# Minibinder design against Ferrimonas MshI

The target is MshI, an MSHA biogenesis protein from Ferrimonas, or possibly one domain of it. Its site combines a helix face with neighbouring strands and loops.

Target sequence: MALFSKKQAQSSVLGGFVDGNLCYLATDSLAFTPAQINSVDSWKAALASLPKRGIGLRLALSSELYEVISIDRPNVEENELSAALTWAVKDLTNIPLEHQLIDYFELKHQPSGAPKLQVVVTDKRRIQPMVLALDKLKITPELITIEELALTNLLANEPTPQMLLCQTQEQSLNLVVSMEGEFVFNRPISGIEFKEGQTELDRQMQFDSLILEMQRSLDYLDRQLRLAPPTALSLLLPVDIQQWLAPQIQTMFDLPVSSLTSLDRSVQHNLALAASLESLEVRDEA

Starting binder, 63 residues: MPAYAKKKRKTLDELEAKLSEEEYLAFLKEMFDKYGIGYRALRNAKKIHEEIIKAAEEVIKKR

Predicted complex (target, then binder):
């Protein structure tokens, strides 16, 4: 069975998680050999076992491929918003202006104050060759989203906050919170790493640092967003790390913890599944 | 696959047939530079696909 945090995935939808130069591929029932993102031949081989007709491709980008910058909403018409946001982030991003590709999303739950947009900045040089390679195979991605937004698709649609802790990069964790199936916020956590072969002392030090970051997130939910405390935590970590970490978090926070990674489905393949679950229907459009 | 995505693929196939390889690649790069060709953070995908379709149809008409 695929992950149970969401309703069944749409048939004929393939999810992809772009991590460095690889795209991990999954449906709700299967994981596939990753594709080298800029190679037409690699994509062709990776997709060879799939039905030829009607398969949709939905992609999520690993967090190392983008920046998210919170900007006060410019007072401009919608058709001018992209240019205004490009200007607004030009000195805030590490990506050169001529290589920037931007989009944005809004937060349903924000602290009081001026409304903010979450501007996503990507480097065209990292993504454009992949899109061109796919076009040679007559494949157009239906959407390209980002790690934290895709991850919300693995969380239960509950009226209380639901948390997920994910590690896709060395020394970087992503704590993601959703409520009612909608993204609330995430907290990128640098300098914390769980890996095979760590000493118990080192693992304990990483855990102590993680606890501080989790407490900060709980404080933010309570004090800034005025939301109820979370009622569940999902782990998306290497299997042995999940086994070690889950009972300690459950005891410390009195919080049910479930583990999403298994021997059959890695962290990256779970993210590919999460991308496949991303809805194409615009929920806020009437 | 949504109707607008299917239409985009069909329109791009028609455009590719009418343009040289170099012209078609230039069109794809221009659309990527302007819209991120299929890129979105959840709310603008349909609009972006429709804008690309419109741009492609205008090029097709001029041929």

All structures and outcomes here are a structural model's predictions, unverified by experiment. Each step mutates the working design, the best binder so far, and is compared with it.

## M1V, Y24T and R40E

Binder Y24, in helix 2, hydrogen-bonds to and packs against target D135. Loop residues M1 and R40 graze target E142 and D103, respectively. When you put M1V, Y24T and R40E into the binder, predicted affinity falls sharply.

No reliable pose emerges. Threonine may be too short to reach D135, and E40 may repel D103. The working design stands.

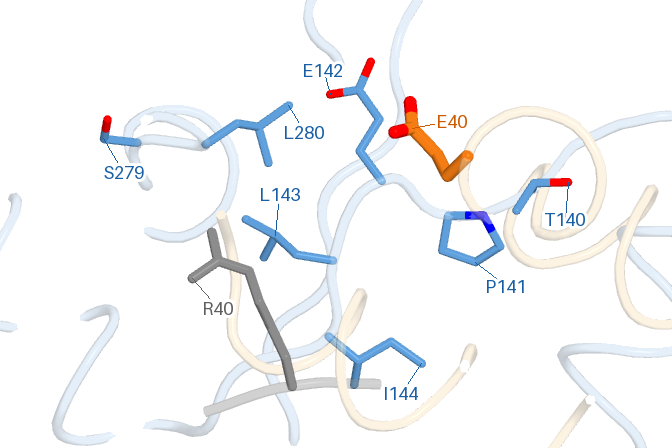
R40E overlaid on the earlier pose near target T140–I144, with the old side chain gray, the new one orange and target residues blue. Only one of the repeated predictions is pictured each time, with dashes for its possible hydrogen bonds; the text counts only contacts that most of the models share.

## D13N, G38F and A41S

Binder D13, in helix 1, brushes target K138. In the central loop, the backbones of G38 and A41 hydrogen-bond to target I144 and D103, respectively. The predicted consequence of D13N, G38F and A41S for complex formation is a gain.

The pose shifts. S41 packs on target Y104 and pairs backbones with it, while binder I37 gains target I144. N13 still brushes K138, and F38 has no stable contact. The reseated loop may explain the gain, though no mutation is isolated. All three carry forward.

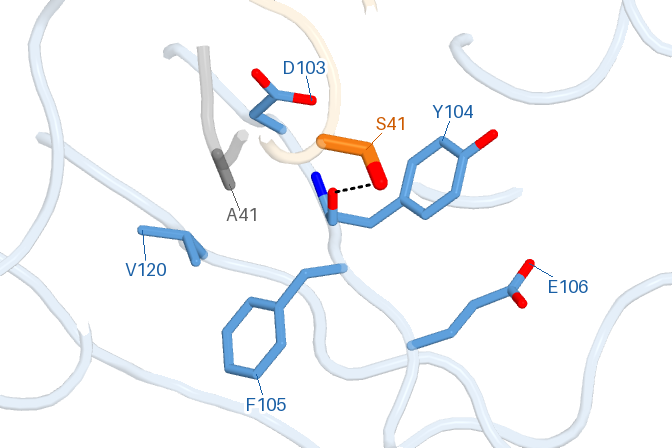
A41S beside target D103, Y104 and F105.

## Y24N and Y39S

Binder Y24 holds target D135, and loop residue Y39 now rests on target E142 and L143. Under Y24N and Y39S, predicted binding is much worse.

The model cannot place the binder with confidence. Small polar side chains probably cannot cover the surface that the two rings do. Neither is kept.

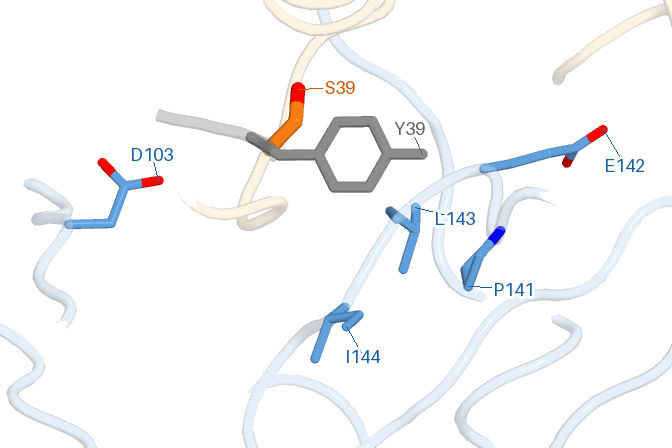
Y39S beside target D103 and P141–I144.

## M1N and F38E

Binder M1 packs against target E142, while F38 has no lasting contact. According to the structural model, M1N and F38E greatly decrease binding.

N1 only skims target S12, G54, I55 and E142, and E38 finds no partner. Lost packing or an unpaired charge near a nonpolar surface could be responsible, but the contacts say little. Both are dropped.

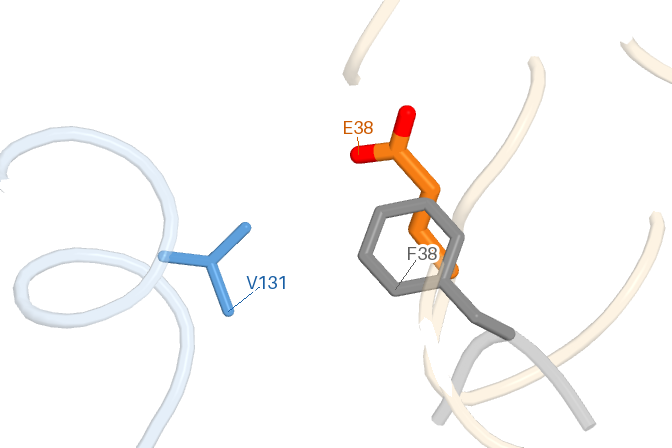
F38E near target V131.

## M1W, E16S and Y24L

Binder M1 rests on target E142 and Y24 bonds to target D135. E16, in helix 1, forms a salt bridge with target K138 but lies near the like-charged D135. Should M1W, E16S and Y24L be made, recognition is expected to deteriorate severely.

There is no dependable pose. Serine cannot form the salt bridge, and leucine has no hydroxyl for D135, so two polar anchors are presumably lost. The working design is unchanged.

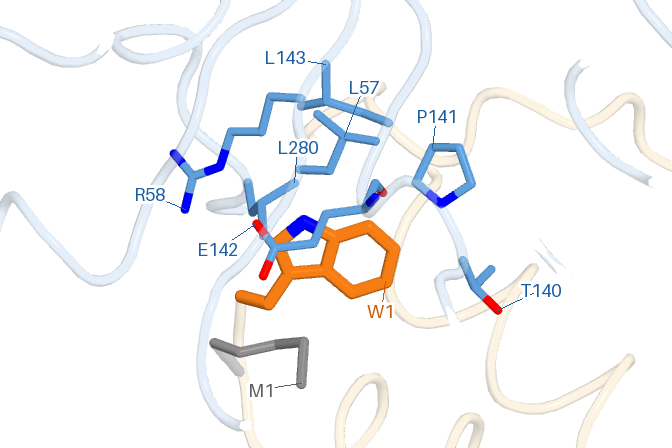
M1W overlaid on the earlier pose near target L57, R58, E142 and L280.

## K29E and Y39R

Binder K29, in helix 2, lightly touches target Q128 and L132, and Y39 lies on target E142 and L143. When you put K29E and Y39R in, modelled affinity falls.

E29 packs on Q128. R39 turns to target D103 and Y104, making a salt bridge and hydrogen bonds, and binder H49 gains target E142. These contacts may not repay the loss of the ring's packing, since exposed polar groups must shed water to pair. Neither mutation stays.

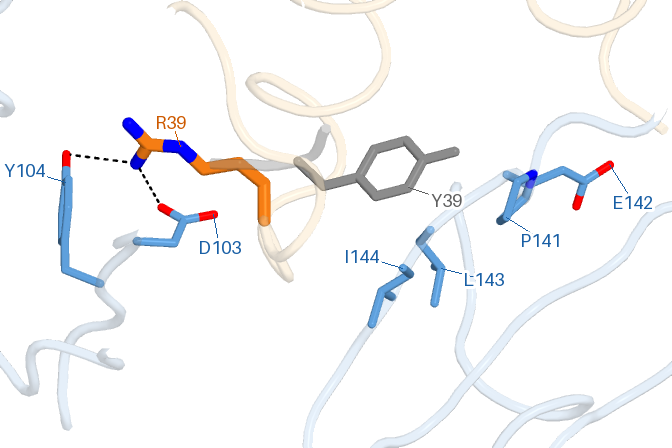
Y39R among target D103, Y104 and P141–I144.

## F32Y, I37V and R40L

Binder F32, in helix 2, packs on target L101, I127, Q128 and V131. In the loop, I37 contacts target I144, and R40 grazes target D103 and Y104. For complex formation, F32Y, I37V and R40L bring a predicted gain.

The pose moves again. Y32 covers target Q128, V131 and L132, and V37 takes I127, Q128 and V131. L40 packs on target D103, Y104, V120 and T145, with a backbone hydrogen bond to D103. Binder D33 gains a hydrogen bond to Q128, while Y24 keeps its bond to target D135 but loses its packing there. Leucine plausibly suits this partly nonpolar strand surface better than arginine, although the credit is shared. All three join the working design.

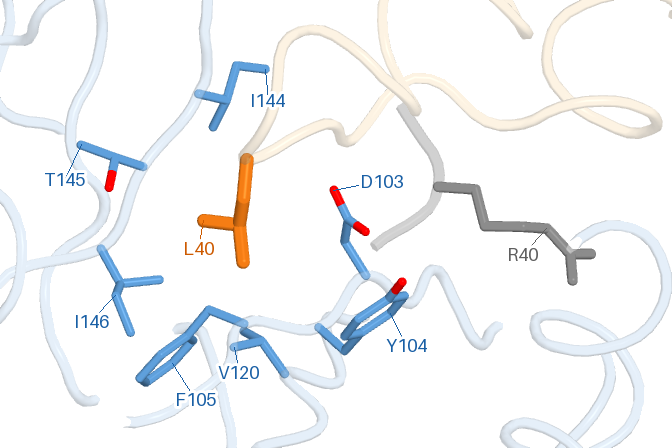
R40L by target D103, Y104, V120 and T145, with the old binder overlaid on the new pose.

## K46R and H49F

Both positions lie in binder helix 3, where K46 has no persistent contact and H49 just reaches target T140. Under K46R and H49F, computed binding is better.

F49 packs against T140, while R46 still has no regular partner. A larger, nonpolar ring against threonine's methyl group is a plausible cause, but it is not tested alone. Both are retained.

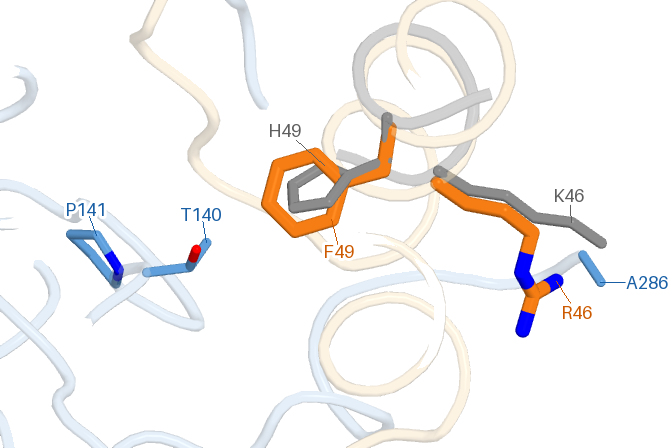
H49F and K46R with target T140, P141 and A286.

## Y32F, S41N and K47E

Binder Y32 covers target Q128, V131 and L132, and S41 now only brushes target D103 and L143. K47, in helix 3, forms a salt bridge with target E78. According to the structural model, Y32F, S41N and K47E strongly decrease binding.

In a shifted pose, F32 moves toward target L101, K124 and I127, and N41 packs on L143. E47 loses the bridge, and binder D33 and V37 lose Q128. The charge reversal and displaced helix probably both matter. None is adopted.

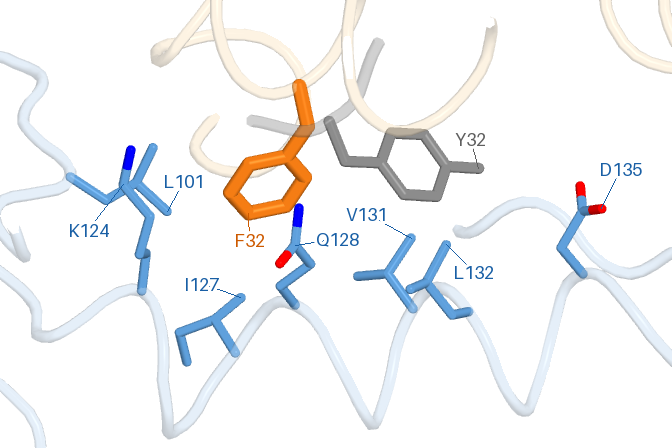
Y32F against target L101 and the helix spanning K124–D135.

## M1R, Y39K and N44H

Binder M1 grazes target I55 and E142. Y39 now lies along target P141–I144, hydrogen-bonding to the backbone at both ends. N44, in helix 3, bonds to and packs on target D103. Should M1R, Y39K and N44H be made, predicted recognition deteriorates markedly.

R1 gains a salt bridge with E142, and H44 keeps D103 while adding target Y104. K39 retains the backbone pairing with I144 but swings to target I102 and D103. Giving up the tyrosine's broad packing likely outweighs these additions. The working design stands.

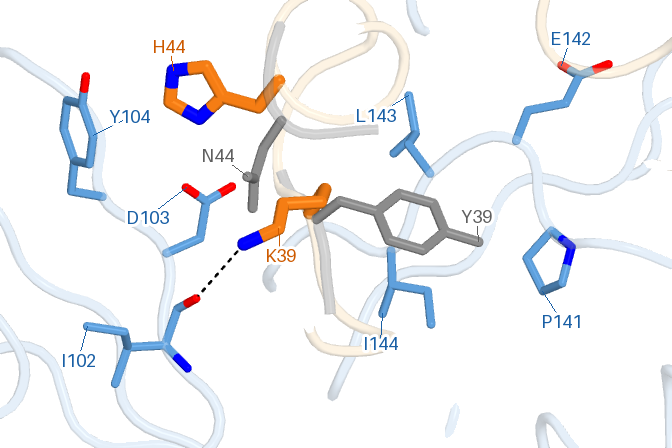
Y39K and N44H among target I102–Y104 and P141–I144.

## L42K, K47A and F49Y

In binder helix 3, L42 skims target L143, L280 and E281, K47 pairs with target E78, and F49 rests on target T140. When you put L42K, K47A and F49Y in, predicted affinity drops steeply.

K42 packs on target L280 and V282, and Y49 adds a hydrogen bond to the target P141 backbone. A47 has no partner, and binder V37 and Y39 lose target Q128 and E142, respectively. As with K47E, the missing salt bridge is a likely contributor. All are discarded.

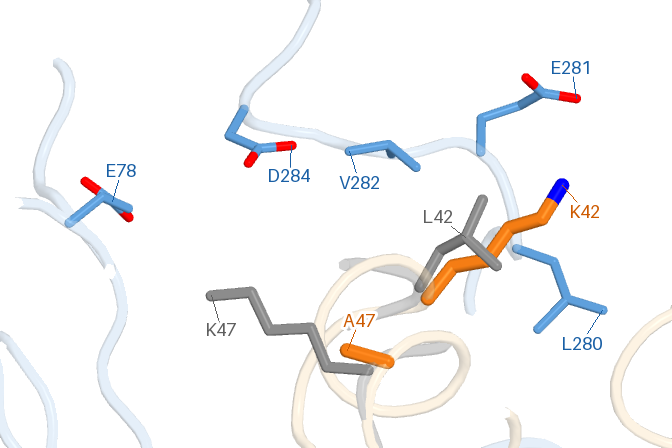
L42K and K47A with target E78, L280, E281 and V282.

## P2F, D33M and R43Y

Binder P2, near the N-terminus, packs on target E142 and L280. D33, in helix 2, pairs with target K124 and hydrogen-bonds to Q128. R43, in helix 3, pairs with target D103 and lies on Y104. The modelled consequence of P2F, D33M and R43Y is a large loss in complex formation.

No trustworthy pose results. Removing two salt bridges at once is a reasonable explanation, and the bulkier F2 may add to it. None carries forward.

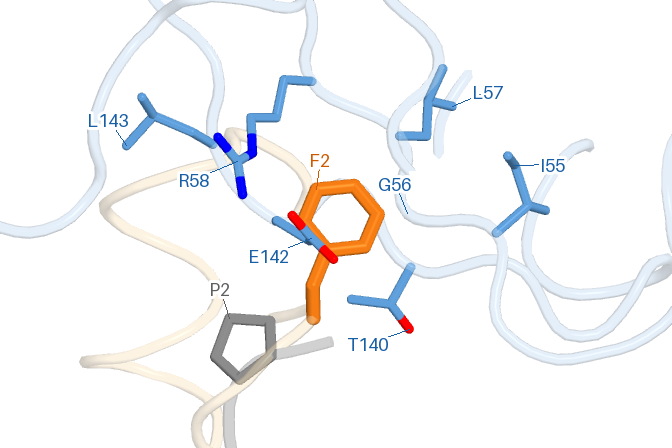
P2F overlaid on the earlier pose near target I55–R58 and E142.

## K8F, L12Y and F38I

In binder helix 1, K8 packs on target T140 and L12 brushes target D135. F38 by now sits among target L61, L101, I102, D103, V120, T122 and I144. Under K8F, L12Y and F38I, predicted binding is far worse.

The pose shifts and I38 makes no steady contact, while F8 and Y12 touch the same residues as their predecessors. The shorter, branched isoleucine probably cannot fill this largely hydrophobic pocket. The working design is unchanged.

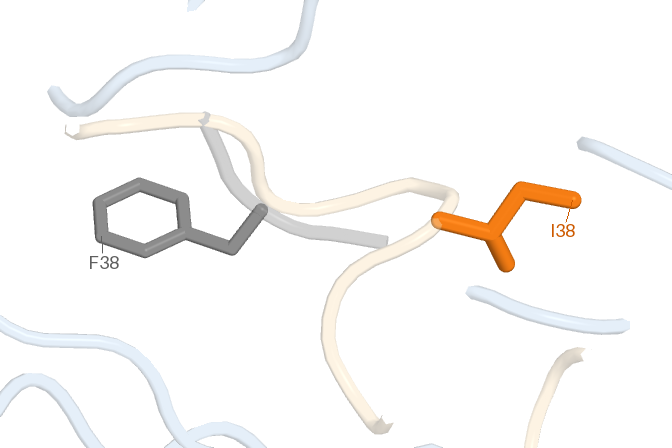
F38I with the old binder overlaid on the new pose, and no target residue near enough to draw.

## L25A and L28F

In binder helix 2, L25 grazes target L132, and L28 packs on target L132 and D135. According to the structural model, L25A and L28F decrease binding substantially.

A25 loses contact. F28 adds target V131, but binder K29 and Y32 both lose L132, suggesting that the ring may wedge the helices apart. Neither is kept.

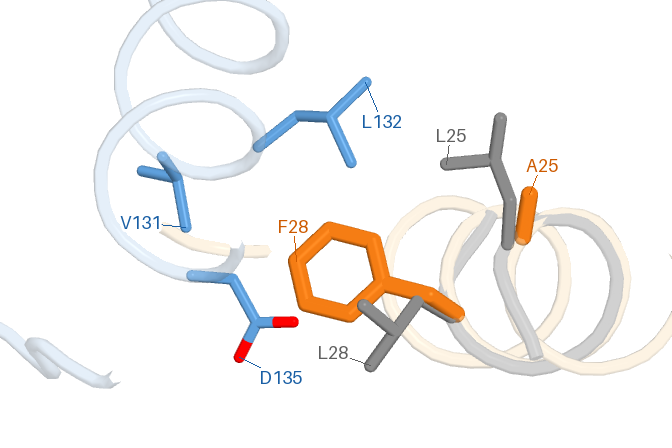
L28F and L25A facing target V131, L132 and D135.

## The resulting design

The best design carries D13N, F32Y, I37V, G38F, R40L, A41S, K46R and H49F. It is predicted to bind far better than the start, with a confidently modelled interface.

Final sequence: MPAYAKKKRKTLNELEAKLSEEEYLAFLKEMYDKYGVFYLSLRNARKIFEEIIKAAEEVIKKR

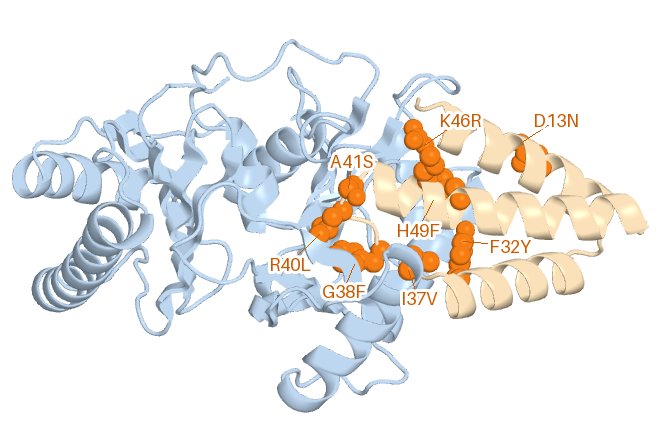
The whole final complex, with the target pale blue, the binder pale orange and side chains that differ from the start as orange spheres.

## What the predictions favor

Mutations are always tested in groups, so these preferences are inferences.

The binder's central loop carries the core. The predictions favor F38 in the pocket around target L101, V120 and I144, Y39 along target P141–I144, and a nonpolar L40 against target Y104 and V120. The target helix face at I127–L132 suits binder L28, Y32 and V37, and target T140 suits a nonpolar ring at binder position 49.

Polar partners surround this core. Binder R9 and Y24 meet target D135, binder E16 and D33 pair with target K138 and K124, binder R43 and N44 hold target D103, and binder K47 pairs with target E78.

The predictions argue against replacing the rings at binder positions 24, 38 and 39, adding bulk at 28, or removing the charges at 33, 43 and 47. New polar contacts do not appear to compensate for lost core packing.